# Shaping a nanobody interface against a DUF7352 domain-containing protein

Target, a DUF7352 domain-containing protein (possibly a single domain of it): MARILKHKIPAASEFTLPLHEGSKLLKLDVVNEKAYIWALEDESKPQRGVKFRMVMTGEEINLEPYMMYIGTFILFNGSFVGHLFVDTSVPMPIYEGI

Starting nanobody (VHH): QVQLVESGGGSAQPGGSLRLSCAVSGSTLPIVFGGWFRQAPGKQRELVARILGITDSTNYADSVKGRFTISRDNGWNTVYLQSNSLKPEDSAVYYCNVLEGDFDEGIGYDYWGQGTQVTVSS

Structure prediction before any mutation:
């Protein structure tokens, strides 16, 4: 049995979210000036730490090929623009699972 | 209420150096970033350098890389721009910019200084 769960994006360039194995990232969006990511998760599966990287527009970055772009979020009328990437390498690649 | 006061502008000869300072006062939230923009007559304001509050990661315009260095003190009371190897095309009004915010509360405020003139003779 799977549900769509909401996770708040912290104020960090790198962070880890506990996602259930086989989860699918669905959407990155802003609600009331807070950034969230929604994921389809089967709560019967074990949780894994999934690593993320957030960079601002114009920041020089050295991203590994396994860092997959998820989306861009805009806060405070454009004063903060963050671009979110997820680590798709081992041990927890992201793929569809229901 | 955050207030930003720039200093250290003025005249320089080509190849010279200036150190710009931005005094930051009145902040009641964490500093998300500090930075410097510049605007020459007839041009749009452009980013020169930015330093993030979370990681001290820096971002520079291509035209200033290797010549300019942004930094800050530990308390975020001052943001500096060390401007070396100055060129006539660096002549502009330089503006300090700070974003204070609290991501958990969805709060952010963007502030700008009055500007300081940098003039590099040709």
């Amino acid at each position: 049995m799977a549900r769509i769960l909401k996770h708040k994006i912290p104020a960090a360039s790198e962070f880890t979210l506990p996602l259930h194995e086989g989860s699918k990232l669905l959407k990155l969006d802003v609600v009331n000036e807070k950034a969230y990511i929604w994921a389809l998760e089967d709560e019967s599966k074990p949780q894994r730490g999934v690593k993320f990287r957030m960079v601002m527009t114009g920041e020089e970055i050295n991203l590994e090929p396994y860092m997959m772009y998820i989306g861009t979020f805009i806060l405070f009328n454009g004063s903060f623009v963050g671009h979110l990437f997820v680590d798709t390498s081992v041990p927890m690649p992201i793929y569809e699972g229901i | 209420q955050v207030q930003l006061v720039e200093s250290g502008g003025g005249s320089a000869q080509p190849g010279g150096s200036l150190r710009l300072s931005c005094a930051v006062s009145g902040s009641t939230l964490p500093i998300v970033f500090g930075g410097w923009f510049r605007q020459a007559p007839g041009k749009q304001r452009e980013l020169v350098a930015r330093i993030l509050g979370i990681t001290d990661s820096t971002n520079y315009a291509d035209s200033v890389k290797g010549r300019f260095t942004i930094s800050r003190d530990n308390g975020w009371n001052t943001v500096y721009l060390q401007s070396n190897s100055l060129k006539p095309e660096d002549s502009a009004v330089y503006y300090c910019n700070v974003l204070e915010g609290d991501f958990d509360e969805g709060i952010g405020y963007d502030y700008w200084g009055q500007g300081t003139q940098v003039t590099v003779s040709s």

The site combined hydrophobic strand residues of the target (M56, L75, F80) and the nearby F76 with two target loops, one bearing the small A11 and A12, the other the acidic E59 and E60. At the start, the binder's CDR1 lay against target M56 and F80, CDR2 reached both loops, and CDR3 covered target L75, F76 and F80.

All structures and outcomes here are computational: each verdict came from a modelled interface, not an assay. Numbering is sequential along each chain, with no antibody scheme. Residues belong to the binder unless marked as the target's.

## The aromatic patch and the alanine loop

The first candidate, F103W in CDR3, was expected to be a stronger binder and became the current lead. F103 had rested on target A11, L75, F76 and F80. Tryptophan kept those partners, reached target P10 and F73, and hydrogen-bonded to the backbone of target I9. Its larger ring and NH donor probably suited a hydrophobic patch edged by backbone, although the pose also shifted.

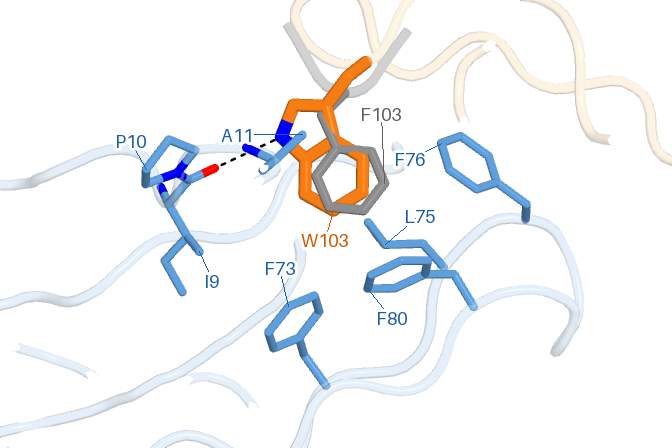
F103W, with the old side chain gray, the new one orange, and target I9, P10, A11, F73, L75, F76 and F80 blue. In every panel, a dashed line is a polar contact in that particular model; the text counts only contacts that most of the models share.

R50T/S57G, both in CDR2, was expected to hurt badly. R50 had lain against target M56 and F80 and bonded to the backbone of target V81, while S57 had bonded to that of target S13. Shortening both may have removed this support, but the candidate could not be placed reliably, and neither mutation could be blamed alone.

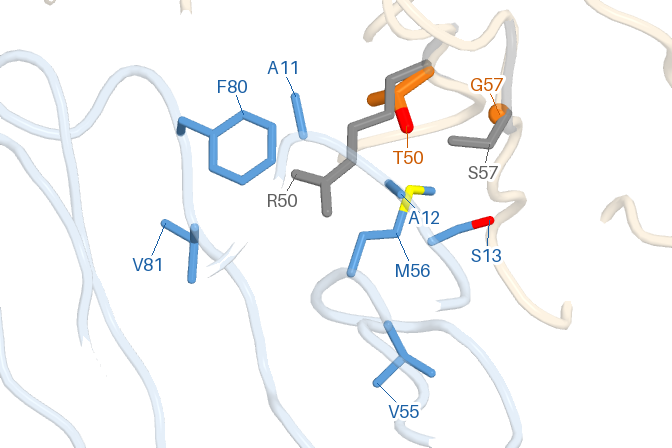
R50T/S57G laid onto the earlier pose, near target A12, S13, M56, F80 and V81.

L99V in CDR3 was expected to make little difference and was not kept. Leucine had pressed against target F76, whereas valine only grazed target F76 and S79. V32 and F33 gained contact with that same ring, perhaps compensating for the shorter side chain.

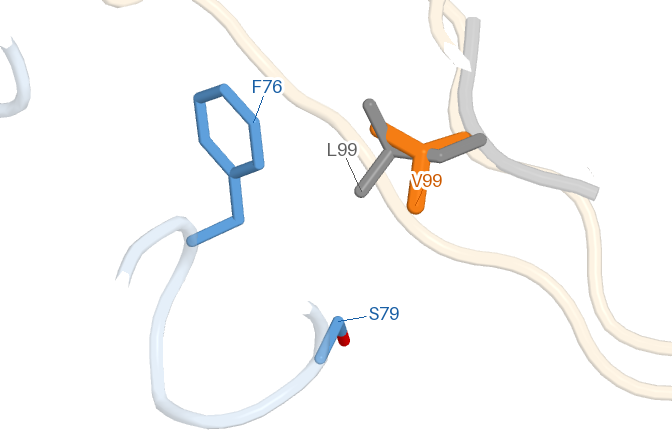
L99V beside target F76 and S79.

T55D in CDR2 was expected to help and was carried forward. Threonine had bonded to the backbone of target A11 and leaned on target A12; aspartate merely brushed target A12, S13 and E14. That did not explain the gain. The benefit may have been indirect, since V32, F33 and I54 settled onto target F80, M56 and A12 respectively, although L47 and R50 lost contacts.

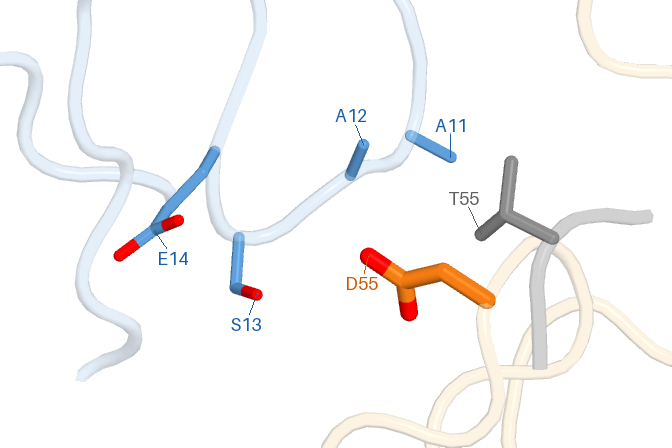
T55D beside target A11, A12, S13 and E14.

R50D/L99F, spanning CDR2 and CDR3, was expected to be a far weaker binder. In the current lead, R50 met target M56, and L99 met target F76 and F80. No trustworthy arrangement emerged for the candidate. A negative charge near the target's acidic loop, a crowded ring at position 99, or both could have been responsible.

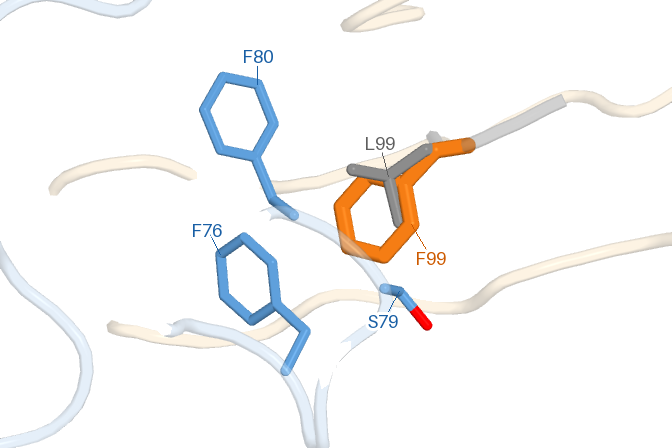
L99F laid onto the earlier pose, with target F76, S79 and F80.

With W103I in CDR3, binding was expected to be much weaker. Isoleucine retained target A11 and F76 but lost target P10, F73, L75 and F80, along with the hydrogen bond to target I9. Hydrophobicity alone was apparently insufficient at a position that seemed to need a broad ring.

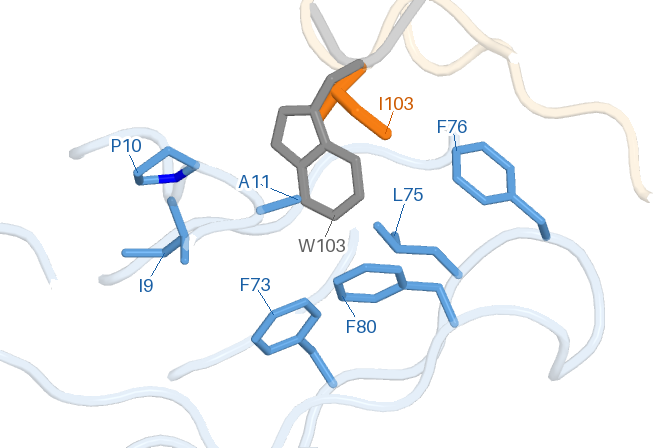
W103I among target I9, P10, A11, F73, L75, F76 and F80.

L99S, also in CDR3, was expected to hurt severely. Leucine had sat against target F76 and F80, and with serine the complex could not be modelled confidently. Since valine had been tolerated, the likely requirement was a nonpolar side chain beside those rings, more than leucine's exact shape.

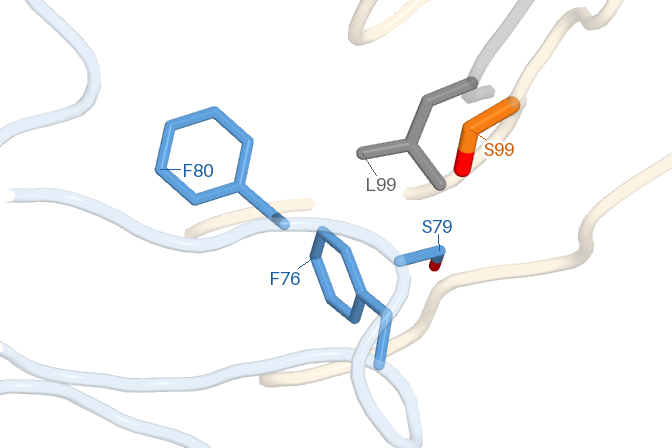
L99S beside target F76, S79 and F80.

## CDR1, CDR2 and the acidic loop

V32I/E100N, in CDR1 and CDR3, was expected to be a stronger binder and became the current lead. Position 32 touched target F80 before and after, while position 100 had no stable partner in either form. Elsewhere, N59 and D62 gained backbone-mediated hydrogen bonds with target E60, although E46 came close to that like charge and R50 left target M56. The new bonds may have helped, but the two mutations' contributions could not be separated.

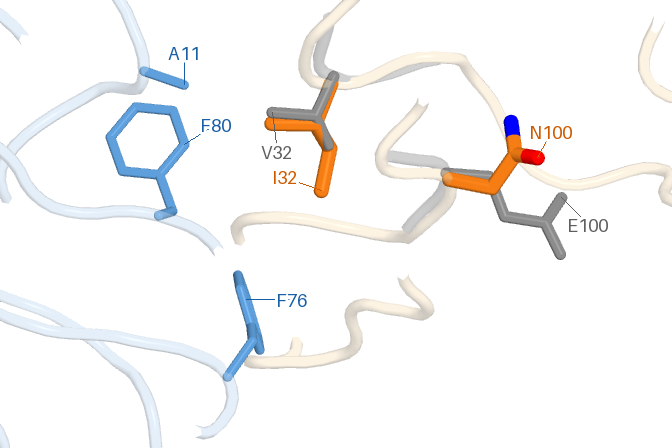
V32I/E100N with target A11, F76 and F80.

N59S/G108N, in CDR2 and CDR3, was expected to hurt greatly. N59 had contacted target E59 and bonded to the backbone of target E60, while G108 had skimmed target F76. The candidate's placement was uncertain. Serine may have been too short for that bond, or asparagine may have disturbed a turn that relied on glycine.

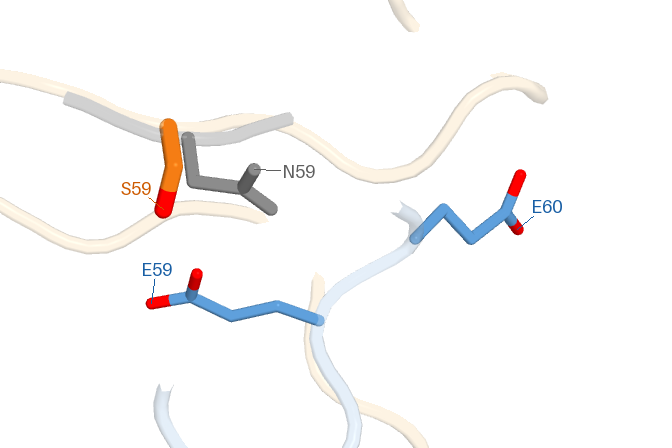
N59S laid onto the earlier pose, with target E59 and E60.

I32W in CDR1 was expected to give a far weaker binder. Isoleucine had fitted against target F80, and tryptophan yielded no dependable pose. Valine and isoleucine had both been accommodated, so the indole was probably too bulky.

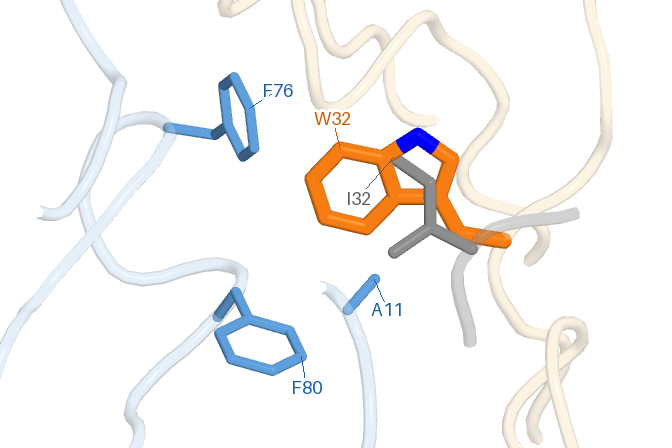
I32W near target A11, F76 and F80.

F33I/I54L, in CDR1 and CDR2, was expected to be a weaker binder. Position 33 kept target M56 but lost target F80, and position 54 moved from target A12 to A11. Framework L47 also left target G58 and E59. Losing the ring that spanned two hydrophobic partners was a plausible cause, though not an isolated one.

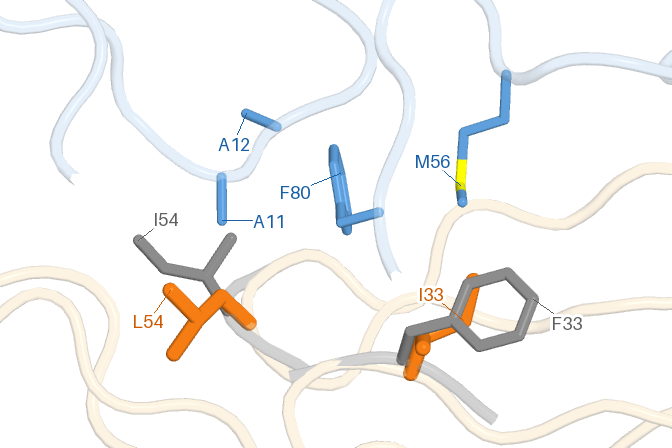
F33I/I54L with target A11, A12, M56 and F80.

R50P in CDR2 was expected to hurt sharply. In the current lead, R50 formed a salt bridge with target E59. Proline could not supply that charge and may also have distorted the binder's strand; without a credible pose, these explanations could not be told apart.

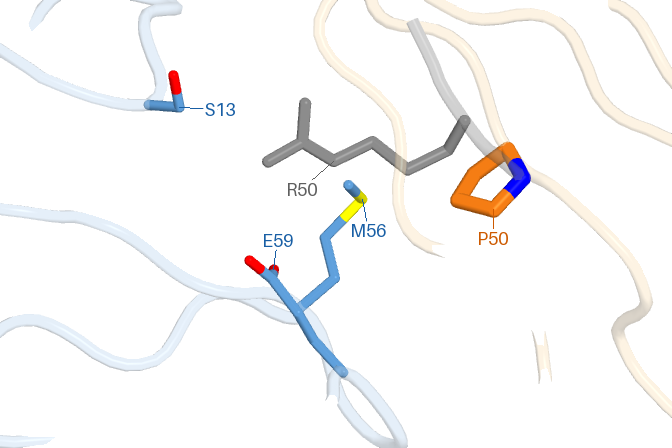
R50P near target S13, M56 and E59.

The CDR2 pair L52R/S57M was expected to bind much more weakly. L52 had nestled against target A12, S13 and F80, but arginine only grazed target S13. Methionine gave up the hydrogen bond from S57 to that serine and found no lasting partner, and N59 lost its bond to target E60. Either lost packing or lost hydrogen bonding could have contributed.

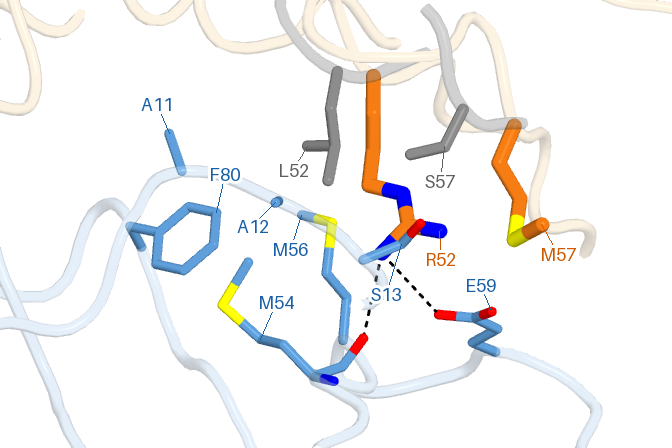
L52R/S57M with target A12, S13, M56, E59 and F80.

D55E in CDR2 left expected binding about the same, and the current lead stayed. Aspartate had by then been resting on target A12, whereas glutamate made no consistent contact. L52 gained target A11 as I32 and I54 lost contacts. Direct packing by position 55 therefore seemed dispensable.

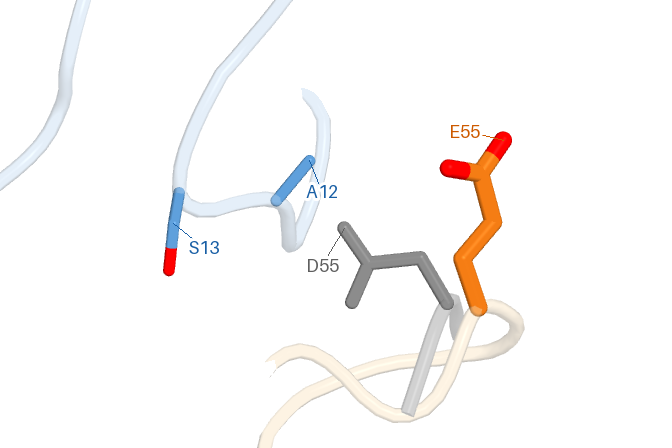
D55E beside target A12 and S13.

## The CDR3 glycines and the rim of the site

F33L/G106N, in CDR1 and CDR3, was expected to be a far weaker binder. Leucine held target M56 but lost target F80, as isoleucine had. G106 had lightly touched target N32, E33, K34 and F76; asparagine pressed against target E33 and K34. D104 gained a salt bridge to target K8, while N59 lost its bond to target E60. The missing ring, the missing glycine or both may have outweighed the gains.

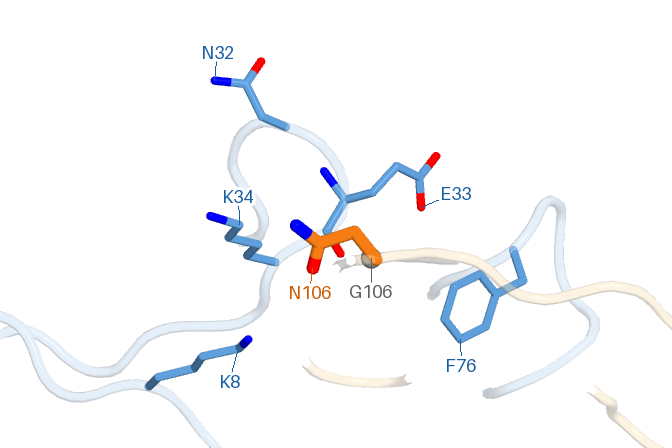
G106N with target K8, N32, E33, K34 and F76.

D104Q/G108W in CDR3 was expected to hurt heavily. D104 had sat loosely by target K8 and K34, and G108 by target F76. The candidate had no reliable placement, leaving open whether the trouble was removing a negative charge near lysines or adding bulk to the loop.

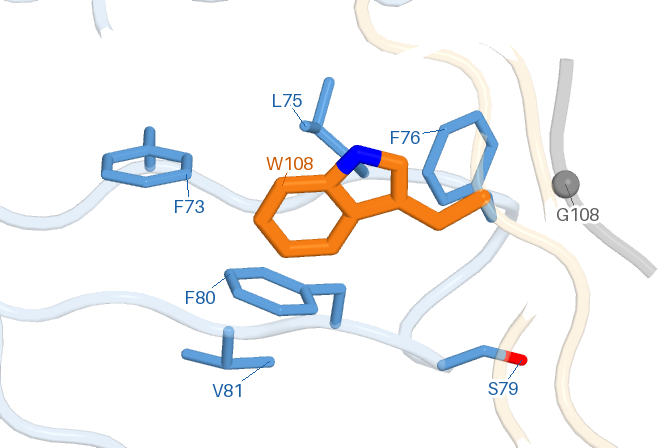
G108W laid onto the earlier pose, near target F73, L75, F76, S79 and F80.

D55N in CDR2 was expected to be roughly neutral and was not adopted. Asparagine touched target A12 more lightly than aspartate had, with the same changes elsewhere as D55E. A negative charge at position 55 thus appeared unnecessary.

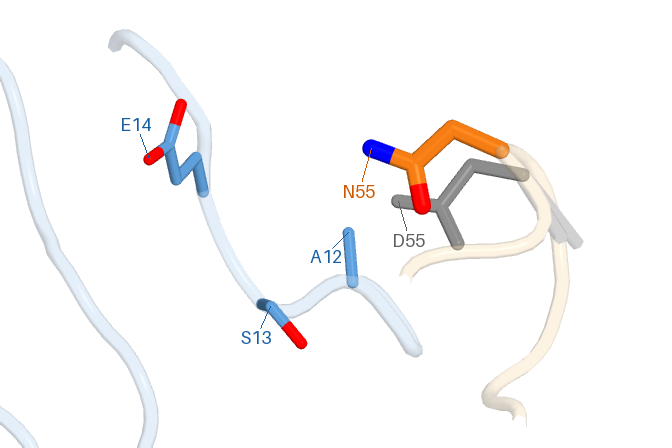
D55N beside target A12, S13 and E14.

For F33Y/G108Y, in CDR1 and CDR3, much weaker binding was expected. Y33 left target M56 and F80 and only brushed target S79. Y108 lay against target E33 and F76, while L47 lost target G58 and E59. The hydroxyl at position 33 may have suited the hydrophobic surface poorly, or the ring at 108 may have displaced the binder.

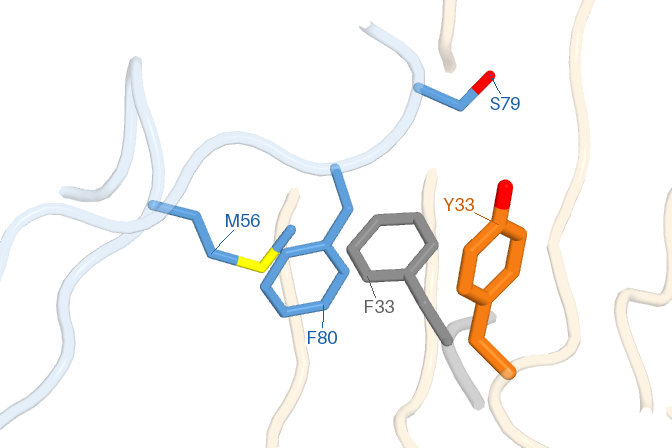
F33Y with target M56, S79 and F80.

G106S in CDR3 was expected to hurt badly. Serine turned glycine's light touch into packing and a backbone hydrogen bond with target E33, and D104 again paired with target K8, while L52 lost target F80. These contacts did not readily explain so large a drop. Glycine may have allowed a loop shape that serine disfavored.

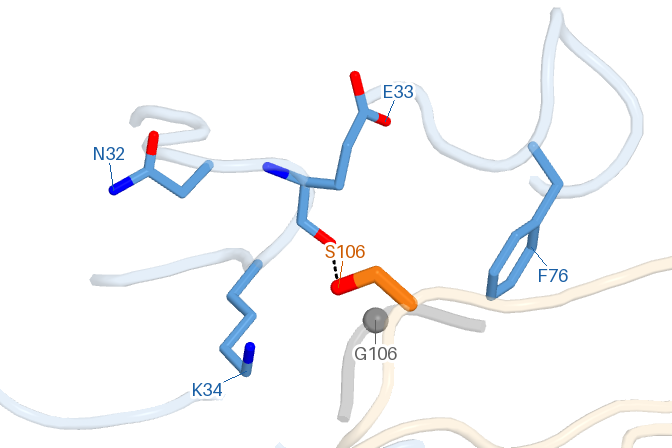
G106S beside target N32, E33, K34 and F76.

## The whole interface

The best design overall carried V32I/T55D/E100N/F103W. It was expected to be a far stronger binder than the starting nanobody, and its interface was predicted with confidence.

Final sequence: QVQLVESGGGSAQPGGSLRLSCAVSGSTLPIIFGGWFRQAPGKQRELVARILGIDDSTNYADSVKGRFTISRDNGWNTVYLQSNSLKPEDSAVYYCNVLNGDWDEGIGYDYWGQGTQVTVSS

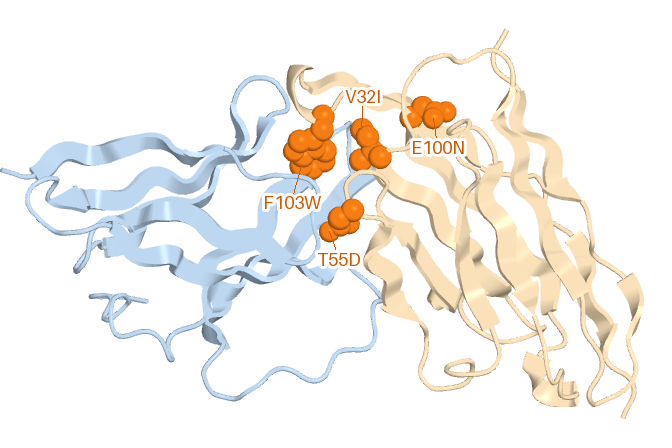
The final complex, with the target pale blue, the binder pale orange, and the side chains that differ from the start as orange spheres.

The predictions favor hydrophobic coverage of the patch around target F76 and F80. The clearest preference is tryptophan at binder position 103, which offers both a broad ring and a hydrogen bond to the target backbone. Around it, they favor leucine or valine at 99 and a modest aliphatic residue at 32. F33 and L52 also seem worth keeping, although they were changed only in paired mutations.

At the edges, the favored design uses polar partners: R50 for target E59, N59 for the backbone of target E60, and S57 for target S13. Position 55 accepts aspartate, glutamate or asparagine. The predictions argue against isoleucine at 103, serine at 99, tryptophan at 32, and replacing R50 or G106; G108 deserves similar caution on paired evidence alone. Extra contacts around target E33 did not bring stronger predicted binding in the candidates that gave up those glycines.